# Fitting an antibody to a charged helical surface on the exodeoxyribonuclease 7 small subunit

A surface crowded with charges poses a difficult recognition problem. Every charged group that a binder covers gives up some of its water, and the cost must be repaid by a well-placed partner. On the small subunit of exodeoxyribonuclease 7 from Bacillota, the site in question was a stretch of helices and loops rich in glutamate, interspersed with lysine, arginine, alanine and leucine. A side chain attracted to one residue could easily be repelled by its neighbor.

Target sequence: MKKGMTFEESIARLEEIVAALDEEALSLEEGLKLYEEGVKLADACGKTLENARLKLETLSPQAQQPADGQKE

Starting antibody Fv: VH: QVQLVQSGGGVVQPGRSLKLSCLASGYKFTSYAMNWVKQRPGRGLEWIGRILPISGIIHYNQDFKDRFTISRDKSKNTLYLQMNSLRPEDTAVYYCARLSVRSFSDWGQGTLVTVSS VL: DIQMTQSPSTLSASVGDRVTITCKASENIDDDLSWYQQKPGKAPKLLIYGASKLQTGVPSRFSGSGSGTDFTLTISSLQPDDFATYYCGQYDPLSWTFGQGTKVEVK

Structure prediction before any mutation:
Amino acid sequence: MKKGMTFEESIARLEEIVAALDEEALSLEEGLKLYEEGVKLADACGKTLENARLKLETLSPQAQQPADGQKE
Amino acid sequence: QVQLVQSGGGVVQPGRSLKLSCLASGYKFTSYAMNWVKQRPGRGLEWIGRILPISGIIHYNQDFKDRFTISRDKSKNTLYLQMNSLRPEDTAVYYCARLSVRSFSDWGQGTLVTVSS
Amino acid sequence: DIQMTQSPSTLSASVGDRVTITCKASENIDDDLSWYQQKPGKAPKLLIYGASKLQTGVPSRFSGSGSGTDFTLTISSLQPDDFATYYCGQYDPLSWTFGQGTKVEVK
């Protein structure tokens, strides 16, 4: 399938989309196309960030504290 | 009505500099990435680089990064291409183009630059 | 970078002919391909975006197809106004690439 965009590529494109969606004269058709692309990119970026967060938690066991680690 | 009106070209000797201009109208200038594209005589289209709409971060084709600089003046709705240390192979028509929906939806009329000794 | 290869480089045709131009990407680009028409002394004009979607104001005799690596621009019945050079372009937010062009000229 299509080679995935890097995170940096996706963020750059999202900036373009967000800026374009703010334009008052944007047609409904153009707006829908940009919105669809933006949602897909935002979802992909969100998954990338979540995977990075989970990896950092694995490398830092303190972030995975047991639910019952309580002491008063 | 989207319009991109270009200016600043001409005939120059090798080693000199030129600054090309692209005046935009008919849309919110900061809502779209703006691009420069080169076309040598009898050759295809070659992307030079672009400036992002909000951050103003610029990305270049590596072939041009050392000698060409993209900039803009948001108050004048104008995109610029500064071309330094010009060489005969820089002889080309230079287009500015607006990026929309993964395509170049609007193009300037082109500016001819001729580098000749 | 992704390389775009068009064929043929030059095509001789008559008014009324069905014209087919191909563009091949060096790797999968899904539908991130656009087609442009350029007449001598003029700027390129967007015809097709998203591989198959017709830009507003472009005659319906133009159509695009393909996805992945192989793409086709078709002119169903060539008109006098269609003698021009055609380029495919591949979107990449950090790098754009174009095919080398296909000149459609009078037979």

All structures and binding effects described here came from computational prediction, and none from experiment. Residues are numbered sequentially along each chain, not by an antibody numbering scheme. Each step was made on, and compared with, the best design so far, called the parent. The starting antibody had no reliably modelled position on the target.

## Step 1: heavy-chain T30I

Heavy-chain T30, in CDR-H1, had no assignable contacts when it was changed to isoleucine. T30I was expected to weaken binding and was dropped. The exchange replaced a hydroxyl with hydrocarbon, but the antibody's placement remained uncertain, so no contact could explain the result.

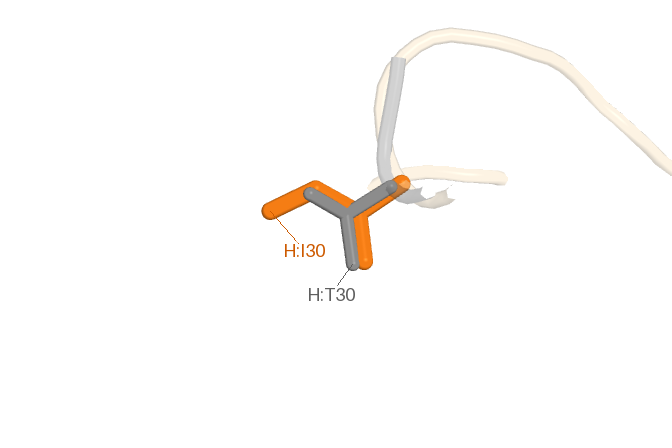
Heavy-chain T30I, with no target residue near enough to draw; close-ups show the old side chain in gray, the new one in orange and target residues in blue. These views use one predicted model apiece and draw its polar contacts as dashes; a bond that most other predictions lack is treated as absent in the text.

## Step 2: light-chain D30W

Light-chain D30, in CDR-L1, also lacked a known partner and was replaced by tryptophan. The variant's predicted grip on the target neither tightened nor loosened appreciably, and the parent was kept. Trading a small acid for a large aromatic ring did not settle the antibody in place.

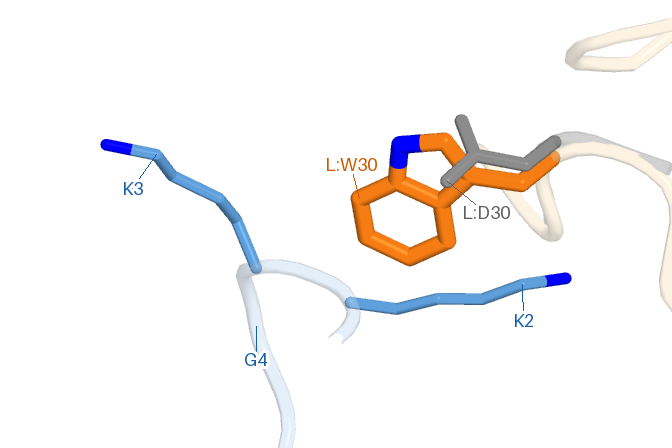
Light-chain D30W, shown with target K2, K3 and G4.

## Step 3: heavy-chain I54L

I54L moved the branch point of a CDR-H2 side chain whose contacts were still undefined. With leucine swapped in, the antibody ended up a weaker binder in the prediction, so isoleucine stayed. No dependable structure emerged to show why the isomers differed.

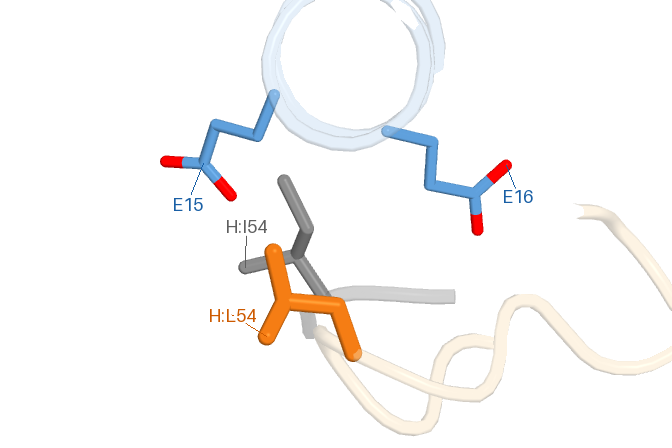
Heavy-chain I54L, shown with target E15 and E16.

## Step 4: light-chain Y91N

Light-chain Y91, in CDR-L3 and as yet without established contacts, became the smaller asparagine. Predicted binding held roughly steady against the parent, and the mutation was not retained. With neither version convincingly docked, the comparison said little about the value of the ring.

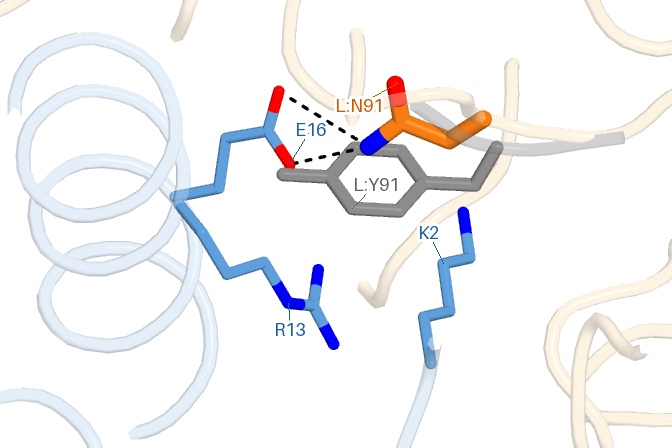
Light-chain Y91N, shown with target K2, R13 and E16.

## Step 5: light-chain E27A

E27A removed a negative charge from CDR-L1, at another position with no identifiable partner. It was expected to leave binding much as it was, and was set aside. Making the antibody less acidic at this spot was not enough to define a complex.

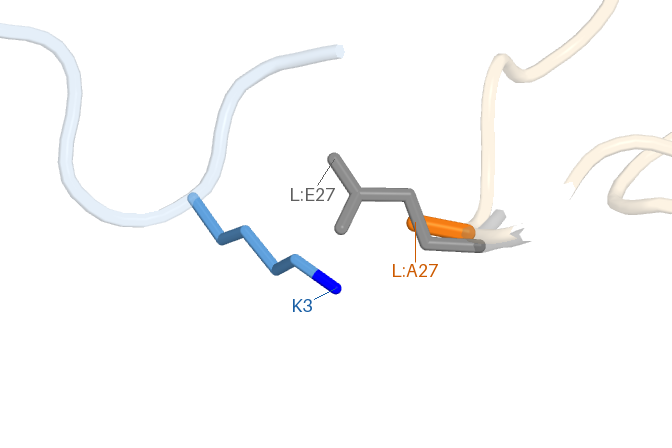
Light-chain E27A, shown with target K3.

## Step 6: heavy-chain S100R

Heavy-chain S100, in CDR-H3, had no contacts that could be trusted and was changed to arginine. The modelled grip tightened, and the variant became the parent.

The antibody now had a credible position on the target, with heavy-chain R100 forming a salt bridge to target E30. Arginine carries a positive charge on a long, flexible arm, and reaching a carboxylate in this way probably helped fix the antibody's orientation.

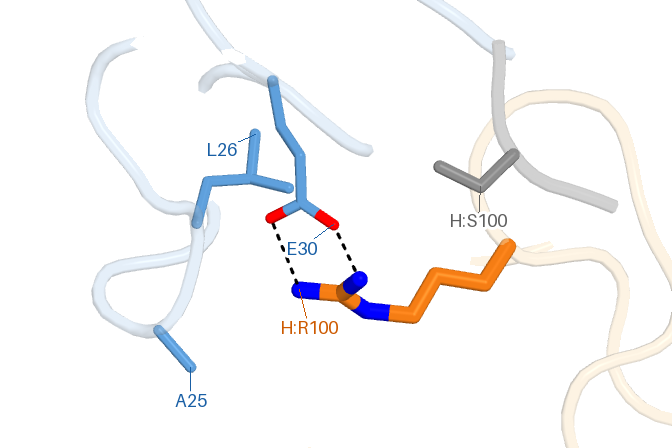
Heavy-chain S100R, shown with target A25, L26 and E30.

## Step 7: heavy-chain V101L

The next CDR-H3 residue, V101, donated or accepted a hydrogen bond through its backbone to target R13. Once leucine was swapped in, the antibody was predicted to be a far stronger binder, and V101L was carried forward.

The contacts did not readily explain so large a gain. Heavy-chain L101 only grazed target E30, the bond to R13 was gone, and heavy-chain R50 lost a salt bridge to target E16. Leucine, which branches farther from the backbone than valine, may have let the loop sit more comfortably.

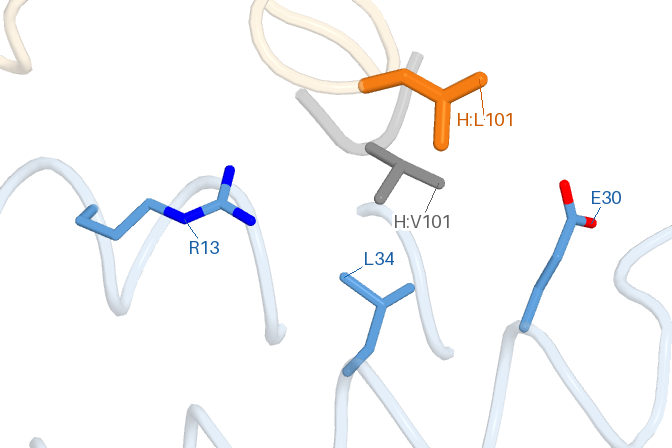
Heavy-chain V101L, shown with target R13, E30 and L34.

## Step 8: heavy-chain L52F + light-chain Y91R + light-chain D92Y

Heavy-chain L52, in CDR-H2, rested against target A12 and E15. In CDR-L3, light-chain Y91 lay against target E16 and hydrogen-bonded to it, while light-chain D92 sat near the like charge of target E9. With phenylalanine, arginine and tyrosine in their respective places, predicted binding deteriorated sharply, and the set was discarded.

The complex no longer had a well-defined arrangement. Offering E16 a cation and removing an acid near E9 looked favorable by charge alone, but all three side chains also changed shape. The loss could not be assigned to any one of them.

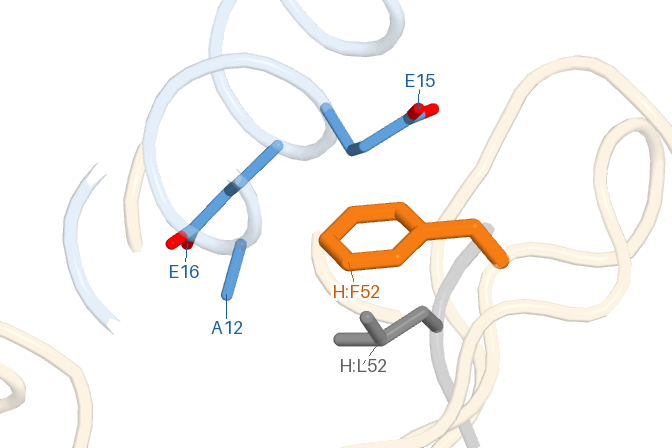
Heavy-chain L52F, shown with target A12, E15 and E16.

## Step 9: heavy-chain Y32F + P53L + L99D

Heavy-chain Y32, in CDR-H1, packed against target E23 and hydrogen-bonded to it. Heavy-chain P53, in CDR-H2, covered target E15 and A19, and L99, in CDR-H3, brushed target E16. Together, Y32F + P53L + L99D were expected to weaken binding greatly, and the parent stood.

The antibody shifted. Its F32 touched target A20 and E23 but had no hydroxyl for the hydrogen bond, and neither L53 nor D99 kept a steady contact. Heavy-chain K28 also lost its salt bridge to target D22. A missing donor, a loop deprived of proline's rigidity and an acid introduced near E16 were all plausible causes.

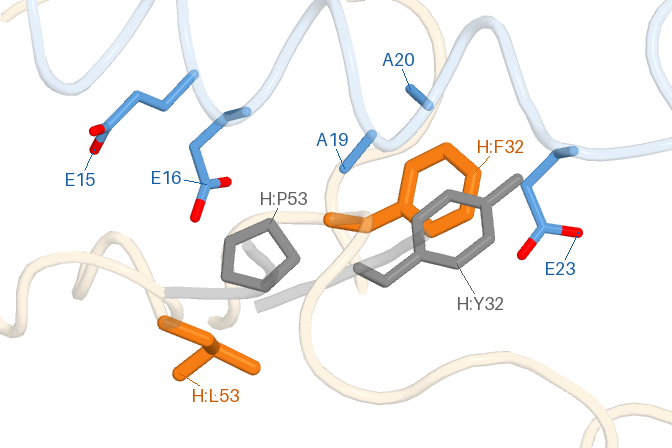
Heavy-chain Y32F + P53L, shown with target E15, E16, A19, A20 and E23.

## Step 10: heavy-chain S31N

Heavy-chain S31, in CDR-H1, hydrogen-bonded to the backbone of target A19 and made a backbone-to-backbone bond with target A20. With asparagine there, the predicted grip loosened, and the parent kept its serine.

N31 retained the bond to A19 and packed against that residue, but the bond to A20 disappeared. Heavy-chain R100 gained a salt bridge to target E23, while heavy-chain K28 lost its packing on target D22 and its backbone bond to E23. In these surroundings, the larger side chain seemed to disturb the fit of CDR-H1.

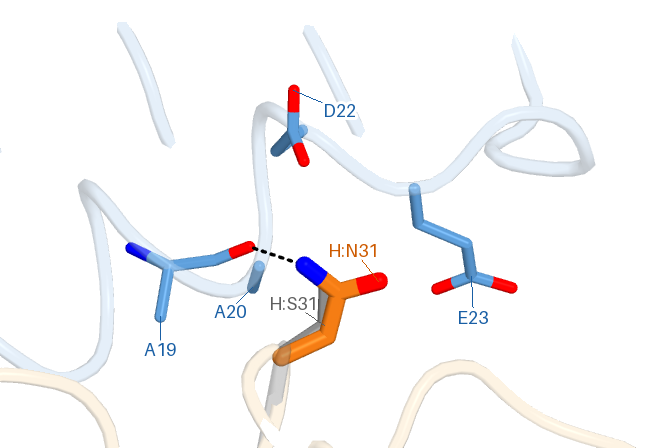
Heavy-chain S31N, shown with target A19, A20, D22 and E23.

## Step 11: heavy-chain R102Y

Heavy-chain R102, in CDR-H3, formed a salt bridge with target E37 while lying against the similarly charged target R13. Swapping in tyrosine left a much weaker predicted binder, which was not pursued.

Y102 packed against target R13 and L34 and hydrogen-bonded to E37, and light-chain D32 gained a salt bridge to R13. However, heavy-chain S31 lost its backbone bond to target A20. A neutral hydroxyl was apparently a poor substitute for a charged partner to E37, even with the repulsion from R13 relieved.

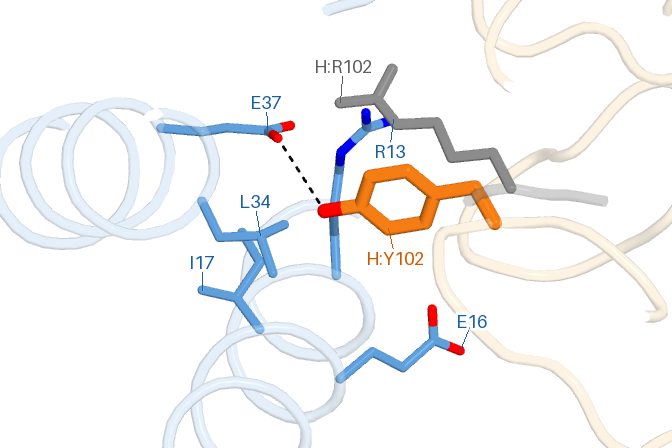
Heavy-chain R102Y, shown with target R13, E16, I17, L34 and E37.

## Step 12: heavy-chain L52Y + heavy-chain R102F + light-chain D32E

These mutations replaced heavy-chain L52, which lay on target A12 and E15; heavy-chain R102, which touched target R13 and paired with E37; and light-chain D32, in CDR-L1, which just reached target K2. Computed binding fell far below the parent's, and none was kept.

The antibody moved on the target. Heavy-chain Y52 kept leucine's partners, F102 spread over target R13, E16, A20 and L34, and light-chain E32 paired with R13. The salt bridges from heavy-chain positions 102 and 28, to target E37 and D22, were both lost. The result was consistent with a need for positive charge at 102, although that mutation was not isolated.

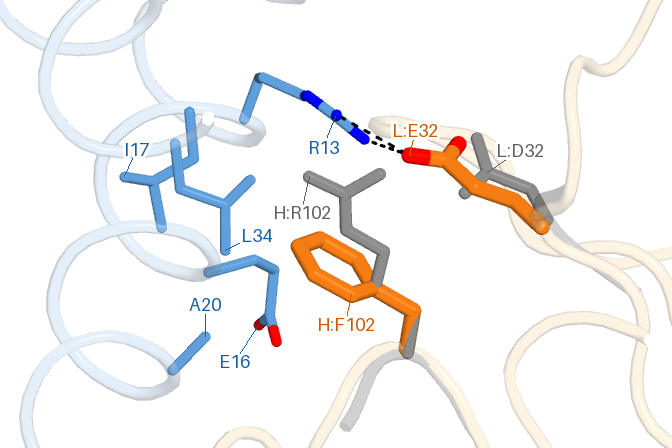
Heavy-chain R102F + light-chain D32E, shown with target R13, E16, I17, A20 and L34.

## Step 13: heavy-chain S31N + Y32H + R102K

In the parent, heavy-chain S31 bonded to the backbones of target A19 and A20, Y32 engaged target E23, and R102 lay against target R13 while pairing with E37. S31N + Y32H + R102K was expected to improve binding, and this variant became the parent.

N31 now kept both bonds to the target backbone, hydrogen-bonded to target D22 and packed against E23. H32 preserved tyrosine's packing and hydrogen bond, and K102 preserved arginine's contacts. Heavy-chain R100 added a salt bridge to target E23 and L101 settled against target L34, although heavy-chain K28 and I54 lost some packing.

Since S31N alone had lowered predicted binding, its effect seemed to depend on its companions. The smaller ring at position 32 may have made room for it, but no single mutation could be credited.

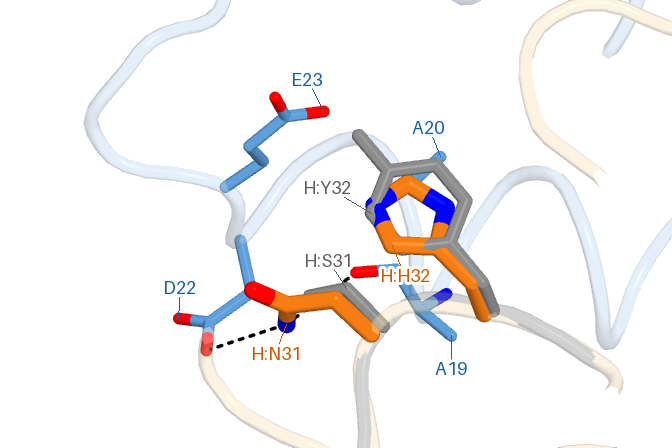
Heavy-chain S31N + Y32H, shown with target A19, A20, D22 and E23.

## Step 14: heavy-chain K102Y

Tyrosine next replaced heavy-chain K102, which touched target R13 and formed the salt bridge to E37. The modelled grip loosened greatly, and lysine was retained.

The antibody shifted, with Y102 lying on target K33, L34 and E37 and hydrogen-bonding to E37 and the K33 backbone. New light-chain salt bridges appeared, but heavy-chain N31 and H32 lost their hydrogen bonds to target D22 and E23. As in step 11, accommodating the ring seemed to come at the expense of CDR-H1.

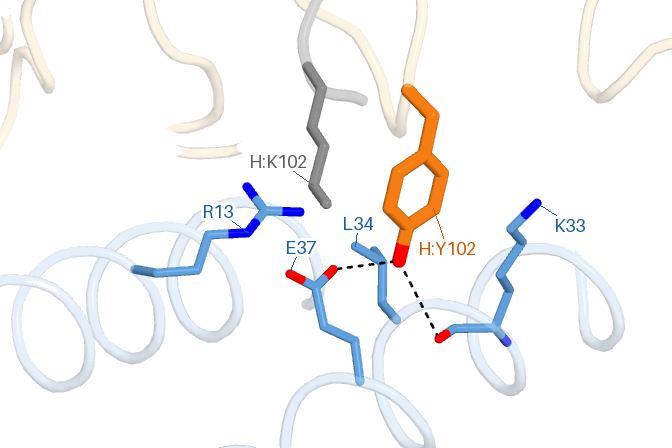
Heavy-chain K102Y, shown with target R13, K33, L34 and E37.

## Step 15: heavy-chain K102D

K102D reversed the charge that sat beside target R13 and paired with target E37. With aspartate swapped in, the antibody was a weaker predicted binder, though the drop was smaller than with tyrosine. The parent was unchanged.

Heavy-chain D102 made only glancing contact with R13 and none with E37. Heavy-chain R50 regained its salt bridge to target E16, but H32 lost its hydrogen bond to target E23. Aspartate was probably too short to exploit R13 well, and its charge was unsuited to E37.

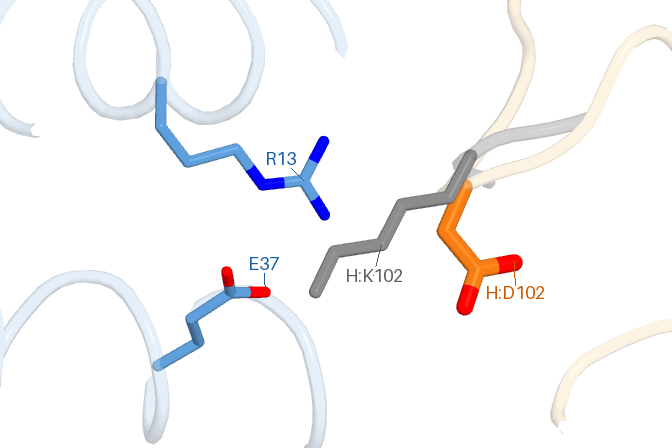
Heavy-chain K102D, shown with target R13 and E37.

## Step 16: heavy-chain G56L + heavy-chain L99I + light-chain D92P

Heavy-chain G56, in CDR-H2, and L99 lightly touched target E15 and E16, respectively. Light-chain D92, still near target E9, formed a salt bridge with target K2. With leucine, isoleucine and proline at these positions, predicted binding deteriorated severely, and the variant was dropped.

Heavy-chain L56 still only skimmed E15, while heavy-chain I99 and light-chain P92 had no lasting contacts. Heavy-chain N31 lost its bonds to target A20 and D22, although R50 again paired with E16. Losing the K2 salt bridge may have mattered, as may the new constraints on each loop's backbone; their effects could not be separated.

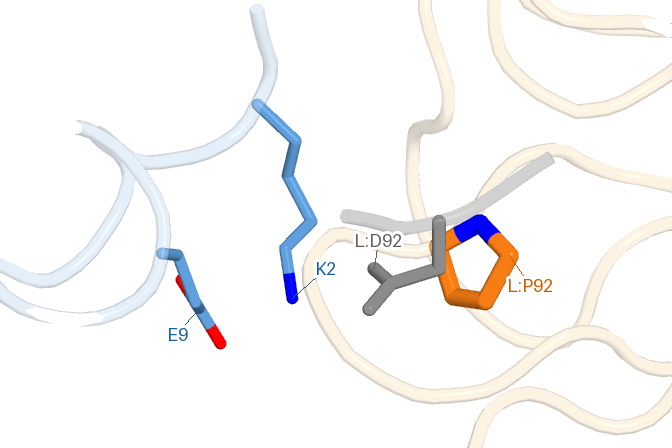
Light-chain D92P, shown with target K2 and E9.

## The resulting design

The best design was that of step 13, carrying heavy-chain S31N + Y32H + S100R + V101L + R102K and an unchanged light chain. It was predicted to bind far better than the starting antibody, through a confidently modelled interface.

Final sequence: VH: QVQLVQSGGGVVQPGRSLKLSCLASGYKFTNHAMNWVKQRPGRGLEWIGRILPISGIIHYNQDFKDRFTISRDKSKNTLYLQMNSLRPEDTAVYYCARLRLKSFSDWGQGTLVTVSS VL: DIQMTQSPSTLSASVGDRVTITCKASENIDDDLSWYQQKPGKAPKLLIYGASKLQTGVPSRFSGSGSGTDFTLTISSLQPDDFATYYCGQYDPLSWTFGQGTKVEVK

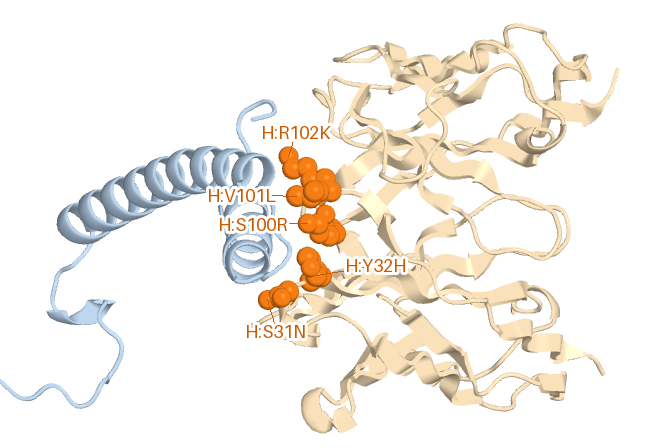
The final complex, with the target in pale blue, the antibody in pale orange and side chains that differ from the start as orange spheres.

## What the target wants from a binder

The predictions favored long, positively charged side chains in CDR-H3: arginine at heavy-chain 100 for target E23 and E30, and lysine or arginine at 102 for target E37, despite the nearby R13. Between them, leucine was preferred to valine and finally rested on target E30 and L34.

Around target A19 to E23, the favored arrangement was a close polar fit to CDR-H1. Heavy-chain K28 paired with D22, while N31 and H32, which helped only as part of a set with K102, supplied hydrogen bonds. In CDR-H2, compact nonpolar L52, P53 and I54 covered target A12, E15 and A19, and S55 hydrogen-bonded to E15.

The light chain supplied the opposite charge, with D32 and D92 pairing with target K2. Its Y91 engaged target R13 and E16, and P93 and L94 packed around target E9. These roles rested mainly on the modelled structure, since none was tested alone in a docked parent.

The predictions argued against aromatic or acidic residues at heavy-chain 102, and against changes that pulled CDR-H1 from its hydrogen bonds. Several variants gained salt bridges or packing and still fared worse, so new contacts were favored mainly when the existing anchors to target D22, E23 and E37 survived.